# Nanobody design against a phage tail assembly chaperone

The target is the phage tail assembly chaperone protein (E, or 41 or 14) from Hyphomicrobiales.

Target sequence: MAAWEDGKFKFHFDYEIEAHGEKVKEFVLREPNGADVISVGNPVQFDPISDPPRVLVDDKRMAAMISRLADVPPSSVAKLKPKDLISLGWHLTPFFMPV

Starting nanobody, numbered sequentially: EVQLLESGGGLVQPGGSLRLSCAASGFTFDDYTLSWVRQAPGKGPEWVSGIYMKIGLIYYADSVQGRFTISRDNSKNTLYLQMNSLRAEDTAVYYCARHTVVLDGWIFSPGPLESRGQGTLVTVSS

Folding the sequences together gives this model.
Amino acid sequence: MAAWEDGKFKFHFDYEIEAHGEKVKEFVLREPNGADVISVGNPVQFDPISDPPRVLVDDKRMAAMISRLADVPPSSVAKLKPKDLISLGWHLTPFFMPV
Amino acid sequence: EVQLLESGGGLVQPGGSLRLSCAASGFTFDDYTLSWVRQAPGKGPEWVSGIYMKIGLIYYADSVQGRFTISRDNSKNTLYLQMNSLRAEDTAVYYCARHTVVLDGWIFSPGPLESRGQGTLVTVSS
């Protein structure tokens, strides 16, 4: 279960990942700010040619953003199963939209 | 049975405001993208604004950015469009539309239009 509480997002998974020498079953992410976007780049794009528009996620920038927001090494993000990485990335997308 | 029923249209002067409502029934919101589409006389349909319900992502066409606000009330199964600073060019029939959700990894696309309501007329004229 994933929810935002007190400016934090807890993302649970049903396996263990090593982060900072500890085994965890969740990542806790803070909300992004402007410095994060300047550092990593914007991970979300609209395709303006489509009608209605499509939403596109840059996987490398999103993975780097997750590492930064969760304060875990990139190697820990890389251990997420693909569906979990993609799901977590999509939960972050509203922060990177112009609205 | 899927139903989308728009309301709130009318005649308004330039610079005025209107709030459109779309009462929806017969489906679970989270499985779809909902949007407002408008069609001006003699023109093709133009997408205005949408919510990707599953992920809560909101976006707007450039022509309405900063003037229109889409919102929802899930307890009432209702989608809203607050239209401010209306211009003559906003004159159109406004439809509430439902699209299938198409998620392909890192690409989220509205699917083909599945349903729309009968529309509500907005006329902006002095």

All structures and binding changes described here are computed predictions, not measurements.

## Step 1: Positions 106 and 109

The binder takes phenylalanine in place of Trp106 and tyrosine in place of Ser109, both in CDR3. Trp106 forms a backbone hydrogen bond with target Val57 and lies against target Val57, Asp59, Met62, Leu85, Ile86 and Gly89. Ser109 touches target Arg54.

Here the pair lowers predicted binding, so the start remains the running best. No reliable pose emerges, but a smaller ring may underfill the tryptophan's largely nonpolar site.

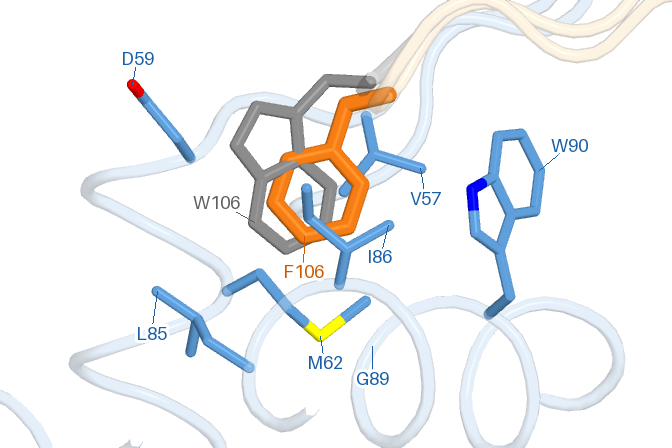
Phenylalanine (orange) in place of Trp106 (gray), with target Val57, Met62, Leu85 and Ile86 in blue. These views use one predicted model apiece and draw its polar contacts as dashes; the description keeps to bonds found in a majority of the models.

## Step 2: Positions 59 and 108

Alanine goes in place of Tyr59, which rests on target Phe46 and Pro53, and isoleucine in place of Phe108, which pairs backbones with target Val55 and touches target Trp90.

Predicted affinity goes down, and both changes are dropped. The pose is uncertain, though losing both aromatic rings plausibly costs packing.

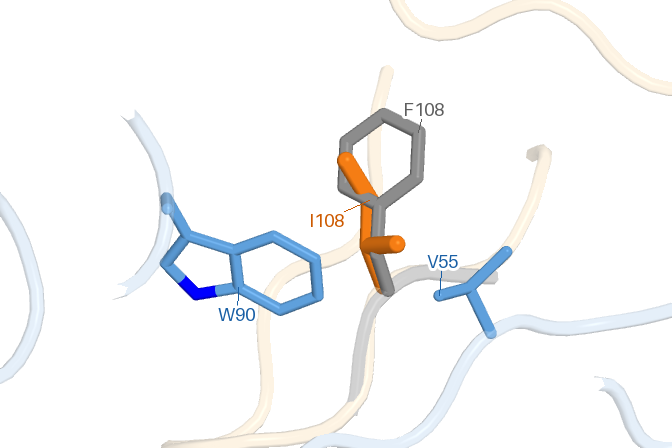
Isoleucine in place of Phe108, beside target Val55 and Trp90.

## Step 3: Positions 55 and 106

This step puts tryptophan in place of Ile55, which touches target Trp90, and alanine in place of Trp106, which sits between the target's Val57 strand and its helices.

The modelled hold on the target is looser. There is no dependable structure to inspect, but alanine would presumably leave the indole's space mostly empty.

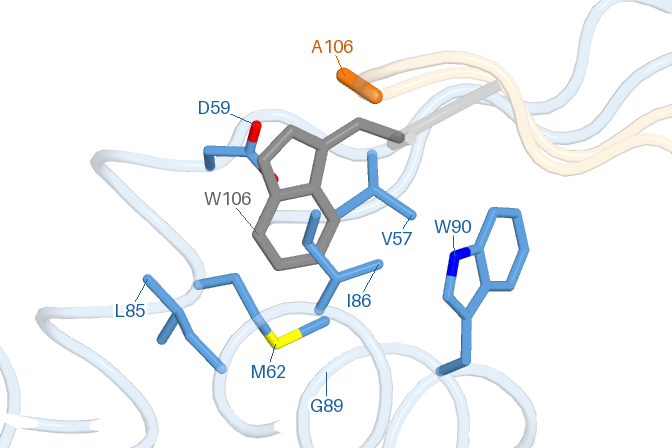
Alanine in place of Trp106, among target Val57, Met62, Leu85 and Ile86.

## Step 4: Positions 107 and 108

The binder takes valine in place of Ile107, which touches target Leu56, and leucine in place of Phe108, which meets target Val55 and Trp90.

Here the changes raise predicted binding, and this becomes the running best. Both positions keep their partners, including the backbone bond to target Val55. Binder Trp47 also reaches target Asp51, and binder Tyr59 reaches target Pro52. Smaller hydrophobic side chains may let CDR3 settle better along the target strand.

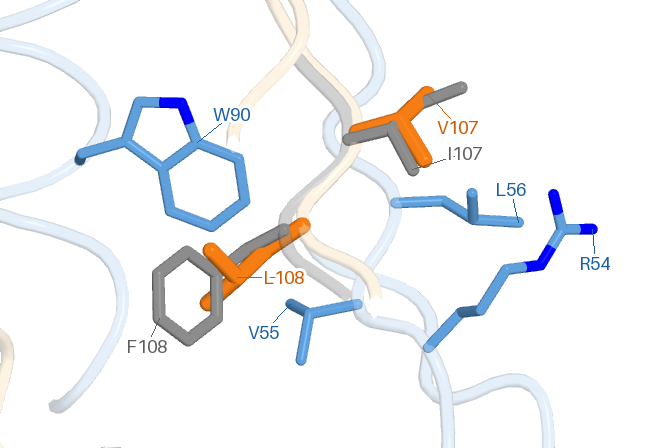
Valine and leucine in place of Ile107 and Phe108, with target Val55, Leu56 and Trp90.

## Step 5: Positions 57 and 107

Methionine goes in place of Leu57, a CDR2 residue lying against target Val55, Thr93 and Met97, and phenylalanine in place of Val107, next to target Leu56.

Predicted affinity drops sharply, and neither is kept. The binder cannot be placed with confidence; longer or bulkier side chains may crowd these sites.

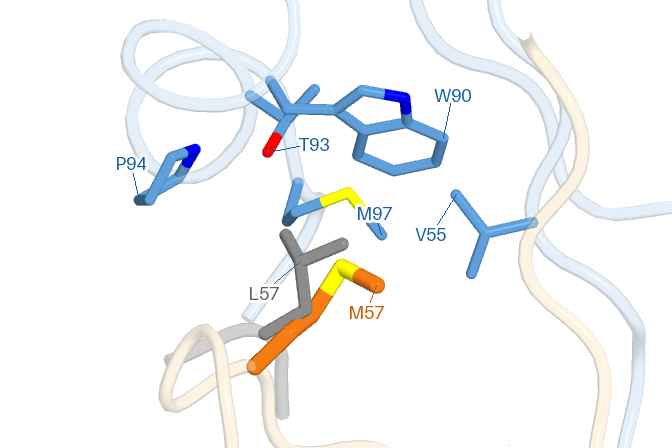
Methionine in place of Leu57, near target Val55, Thr93 and Met97.

## Step 6: Positions 53 and 103

The changes are glycine in place of Met53, which has no lasting target contact, and lysine in place of Leu103, which touches target Trp90.

The modelled hold is tighter, and both carry forward. Lys103 still lies against target Trp90. Binder Tyr52 gains target Phe46 and Pro53, and binder Ile58 gains target Met97, while binder Tyr59 loses target Pro52. Lysine can offer an aromatic ring both a hydrocarbon stem and a positive charge, and glycine may let CDR2 adjust, but their contributions cannot be separated.

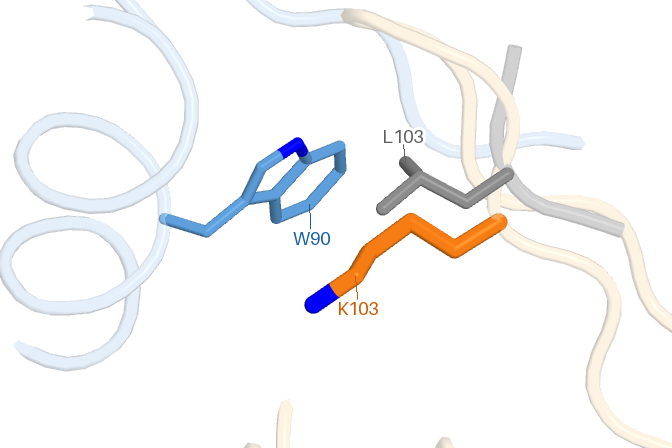
Lysine in place of Leu103, beside target Trp90.

## Step 7: Positions 52 and 55

The binder takes threonine in place of Tyr52 and tryptophan in place of Ile55. Tyr52 touches target Phe46, Pro53 and Val55 and hydrogen-bonds to that proline's backbone, while Ile55 meets target Trp90.

Here predicted binding falls greatly, leaving no trustworthy pose. Threonine is probably too short to replace the tyrosine's contacts, and tryptophan may crowd the target helix.

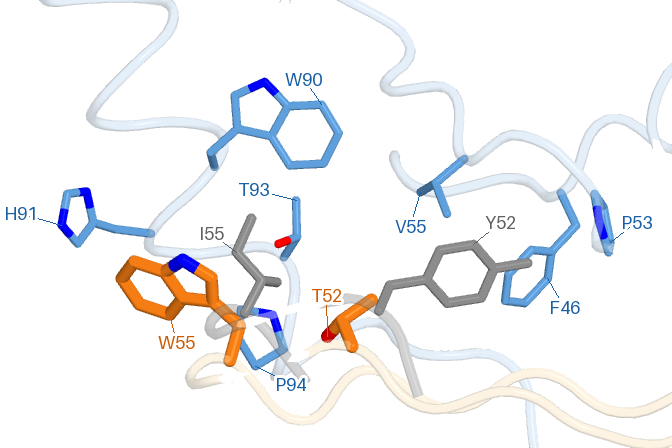
Threonine and tryptophan in place of Tyr52 and Ile55, overlaid on the earlier pose with target Phe46, Pro53 and Trp90.

## Step 8: Positions 55 and 109

Arginine goes in place of both Ile55, which rests on target Trp90, and Ser109, which touches target Arg54.

Predicted affinity is far down. The pose is unresolved, but one arginine may disturb nonpolar packing while the other repels target Arg54.

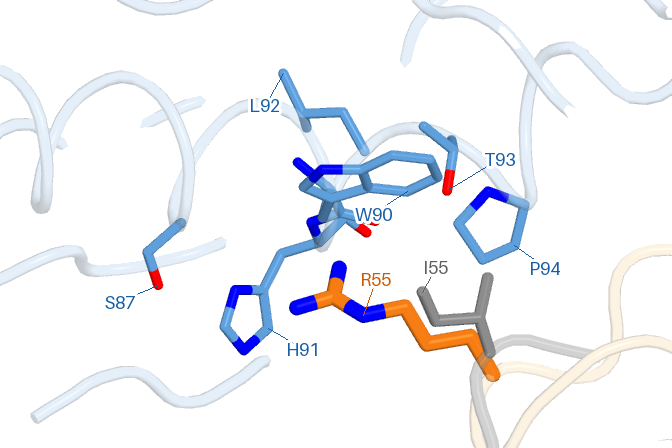
Arginine in place of Ile55, overlaid on the earlier pose with target Trp90, His91 and Pro94.

## Step 9: Positions 57 and 59

This step puts isoleucine in place of Leu57, which contacts target Val55, Thr93 and Met97, and aspartate in place of Tyr59, which covers target Phe46 and Pro53.

The modelled hold is much looser, with no reliable placement. Burying a carboxylate on this nonpolar patch is likely costly, and isoleucine's different branching may also fit poorly.

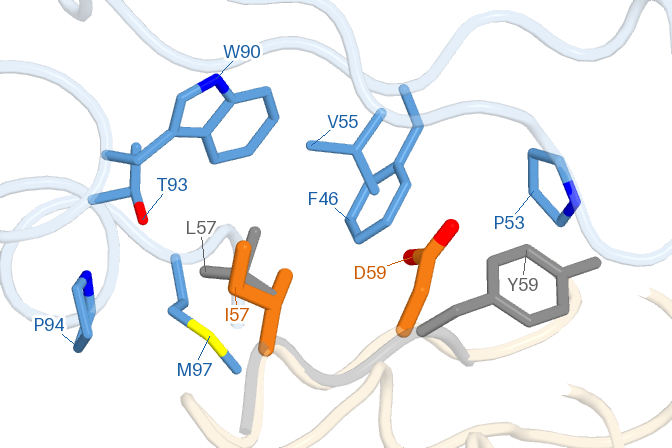
Isoleucine and aspartate in place of Leu57 and Tyr59, overlaid on the earlier pose with target Phe46, Pro53 and Met97.

## Step 10: Positions 107 and 108

Isoleucine in place of Val107 and phenylalanine in place of Leu108 restore the starting residues. Val107 touches target Arg54 and Leu56, and Leu108 touches target Val55 and Trp90.

Here the reversal greatly lowers predicted binding. No dependable pose results, but the outcome agrees with step 4 that the smaller pair suits this strand.

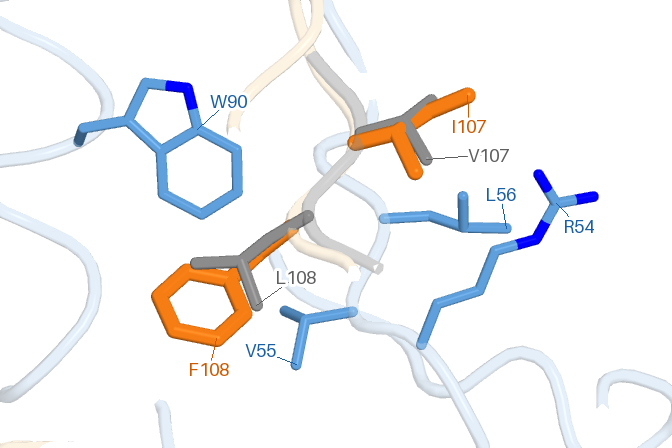
Isoleucine and phenylalanine in place of Val107 and Leu108, with target Val55, Leu56 and Trp90.

## Step 11: Positions 106 and 108

Phenylalanine goes in place of both Trp106, lodged among target Val57, Met62, Leu85 and Ile86, and Leu108, beside target Val55 and Trp90.

Predicted affinity falls steeply, and the step 6 design remains the running best. The new contacts are uncertain; the ring may be too small at 106 and too bulky at 108.

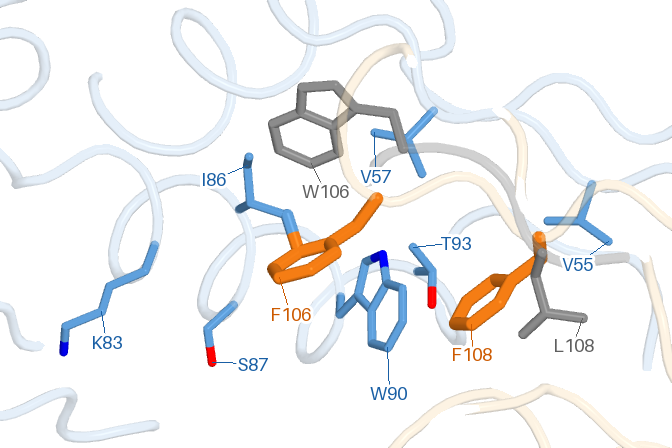
Phenylalanine in place of Trp106 and Leu108, with target Val55, Val57, Ile86 and Trp90.

## Step 12: Positions 33 and 99

The binder takes valine in place of Thr33, a CDR1 residue without steady target contact, and tyrosine in place of His99, a CDR3 residue touching target Pro52.

The modelled hold is tighter, making this the running best. Tyr99 stays on target Pro52, and Val33 still has no steady partner. Binder Trp47 trades target Asp51 for Pro53. Binder Ser109 leaves target Arg54, and binder Leu108 stops packing against target Val55 but keeps their backbone bond. Tyrosine may stack better on proline, though the contacts do not clearly explain the gain.

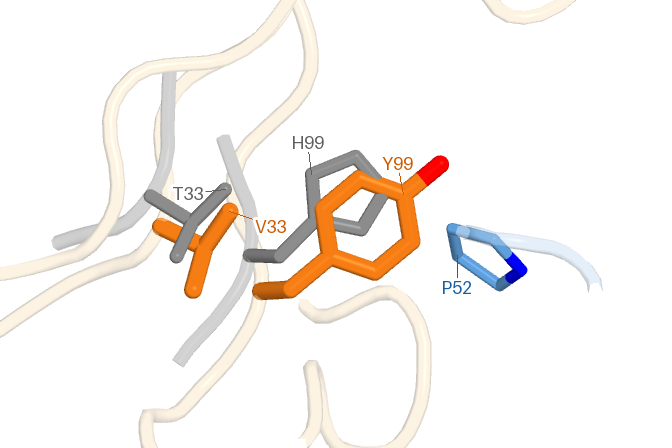
Tyrosine and valine in place of His99 and Thr33, with target Pro52.

## Step 13: Positions 55 and 59

The changes are valine in place of Ile55, which touches target Trp90, and methionine in place of Tyr59, which touches target Phe46 and Pro53.

Here the pair lowers predicted binding and is dropped. Met59 keeps the tyrosine's partners and adds target Val55 and Met97. However, binder Val55 meets target Pro94 instead of Trp90, and binder Tyr52 loses target Phe46. Those losses may outweigh the additions.

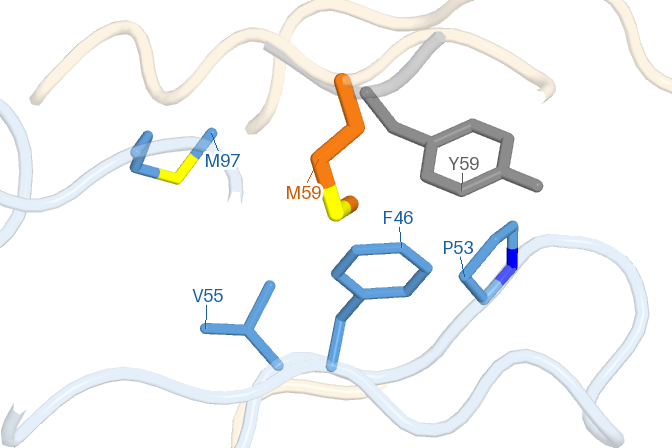
Methionine in place of Tyr59, with target Phe46, Pro53, Val55 and Met97.

## Step 14: Positions 57 and 103

Tryptophan goes in place of Leu57, which contacts target Val55, Thr93 and Met97, and isoleucine in place of Lys103, which lies on target Trp90.

Predicted affinity is sharply down. Trp57 spreads over target Val44, Phe46, Phe96, Met97 and Pro98 and hydrogen-bonds to the backbone of target Thr93, while Ile103 keeps target Trp90. Broader contact need not mean better fit: the indole may strain the interface, or the lysine's charge may be missed.

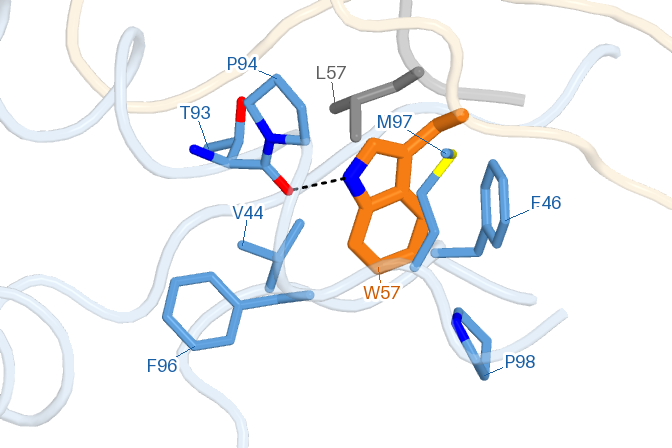
Tryptophan in place of Leu57, among target Val44, Phe46, Thr93 and Met97.

## Step 15: Positions 57 and 108

Serine goes in place of both Leu57, against target Val55, Thr93 and Met97, and Leu108, whose side chain meets target Trp90.

The modelled hold is far looser, and no credible pose emerges. Small polar side chains probably leave these nonpolar surfaces uncovered.

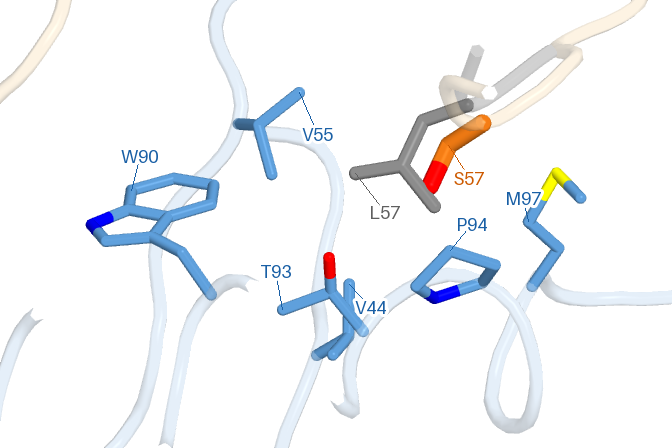
Serine in place of Leu57, overlaid on the earlier pose with target Val55, Thr93 and Met97.

## Step 16: Positions 58 and 59

The binder takes lysine in place of Ile58, which only grazes target Phe46 and Met97, and leucine in place of Tyr59, on target Phe46 and Pro53.

Here predicted binding stays about level, so the running best stands. Lys58 brushes target Met97 and Pro98, and Leu59 adds target Val55 and Met97 to the tyrosine's partners. Binder Ile55 and Leu57 gain target Pro94, binder Ser109 regains target Arg54, and binder Tyr52 loses target Phe46. Leucine seems an adequate nonpolar substitute in this pairing.

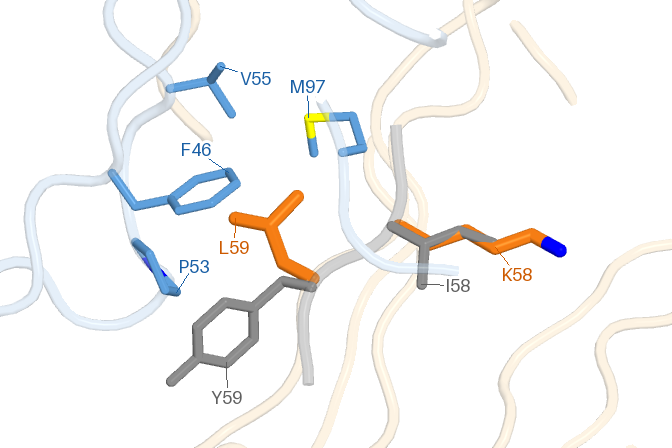
Lysine and leucine in place of Ile58 and Tyr59, with target Phe46, Pro53, Val55 and Met97.

## The final design

The overall best comes from step 12 and carries Val33, Gly53, Tyr99, Lys103, Val107 and Leu108. Its predicted binding is far better than the start's, with moderate confidence in the modelled interface.

Final sequence: EVQLLESGGGLVQPGGSLRLSCAASGFTFDDYVLSWVRQAPGKGPEWVSGIYGKIGLIYYADSVQGRFTISRDNSKNTLYLQMNSLRAEDTAVYYCARYTVVKDGWVLSPGPLESRGQGTLVTVSS

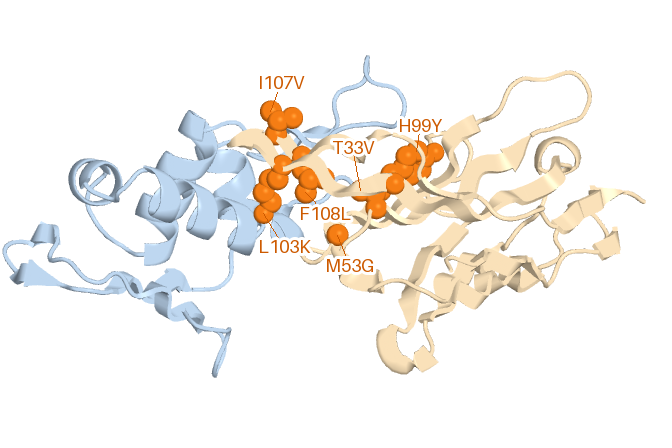
The final complex, with the target pale blue, the binder pale orange and side chains that differ from the start as orange spheres.

## What this target wants

The predictions favor a CDR3 that pairs its backbone with target Val55 and Val57. It needs a large ring at binder Trp106, followed by the modest aliphatic side chains of Val107 and Leu108. Target Trp90 is surrounded by binder Ile55, Lys103 and Leu108 and hydrogen-bonds to the backbone of binder Gly105.

They also favor aromatic cover of target Phe46, Pro52 and Pro53, supplied by binder Trp47, Tyr52, Tyr59 and Tyr99, although leucine appears tolerable at 59. Binder Leu57 is best kept, since every variant replacing it fares far worse.

Because the changes come in pairs, individual preferences remain inferences. On the binder, the predictions argue against shrinking Trp106 or Tyr52, enlarging positions 107 and 108, replacing Ile55, and putting a tiny or acidic side chain at 59.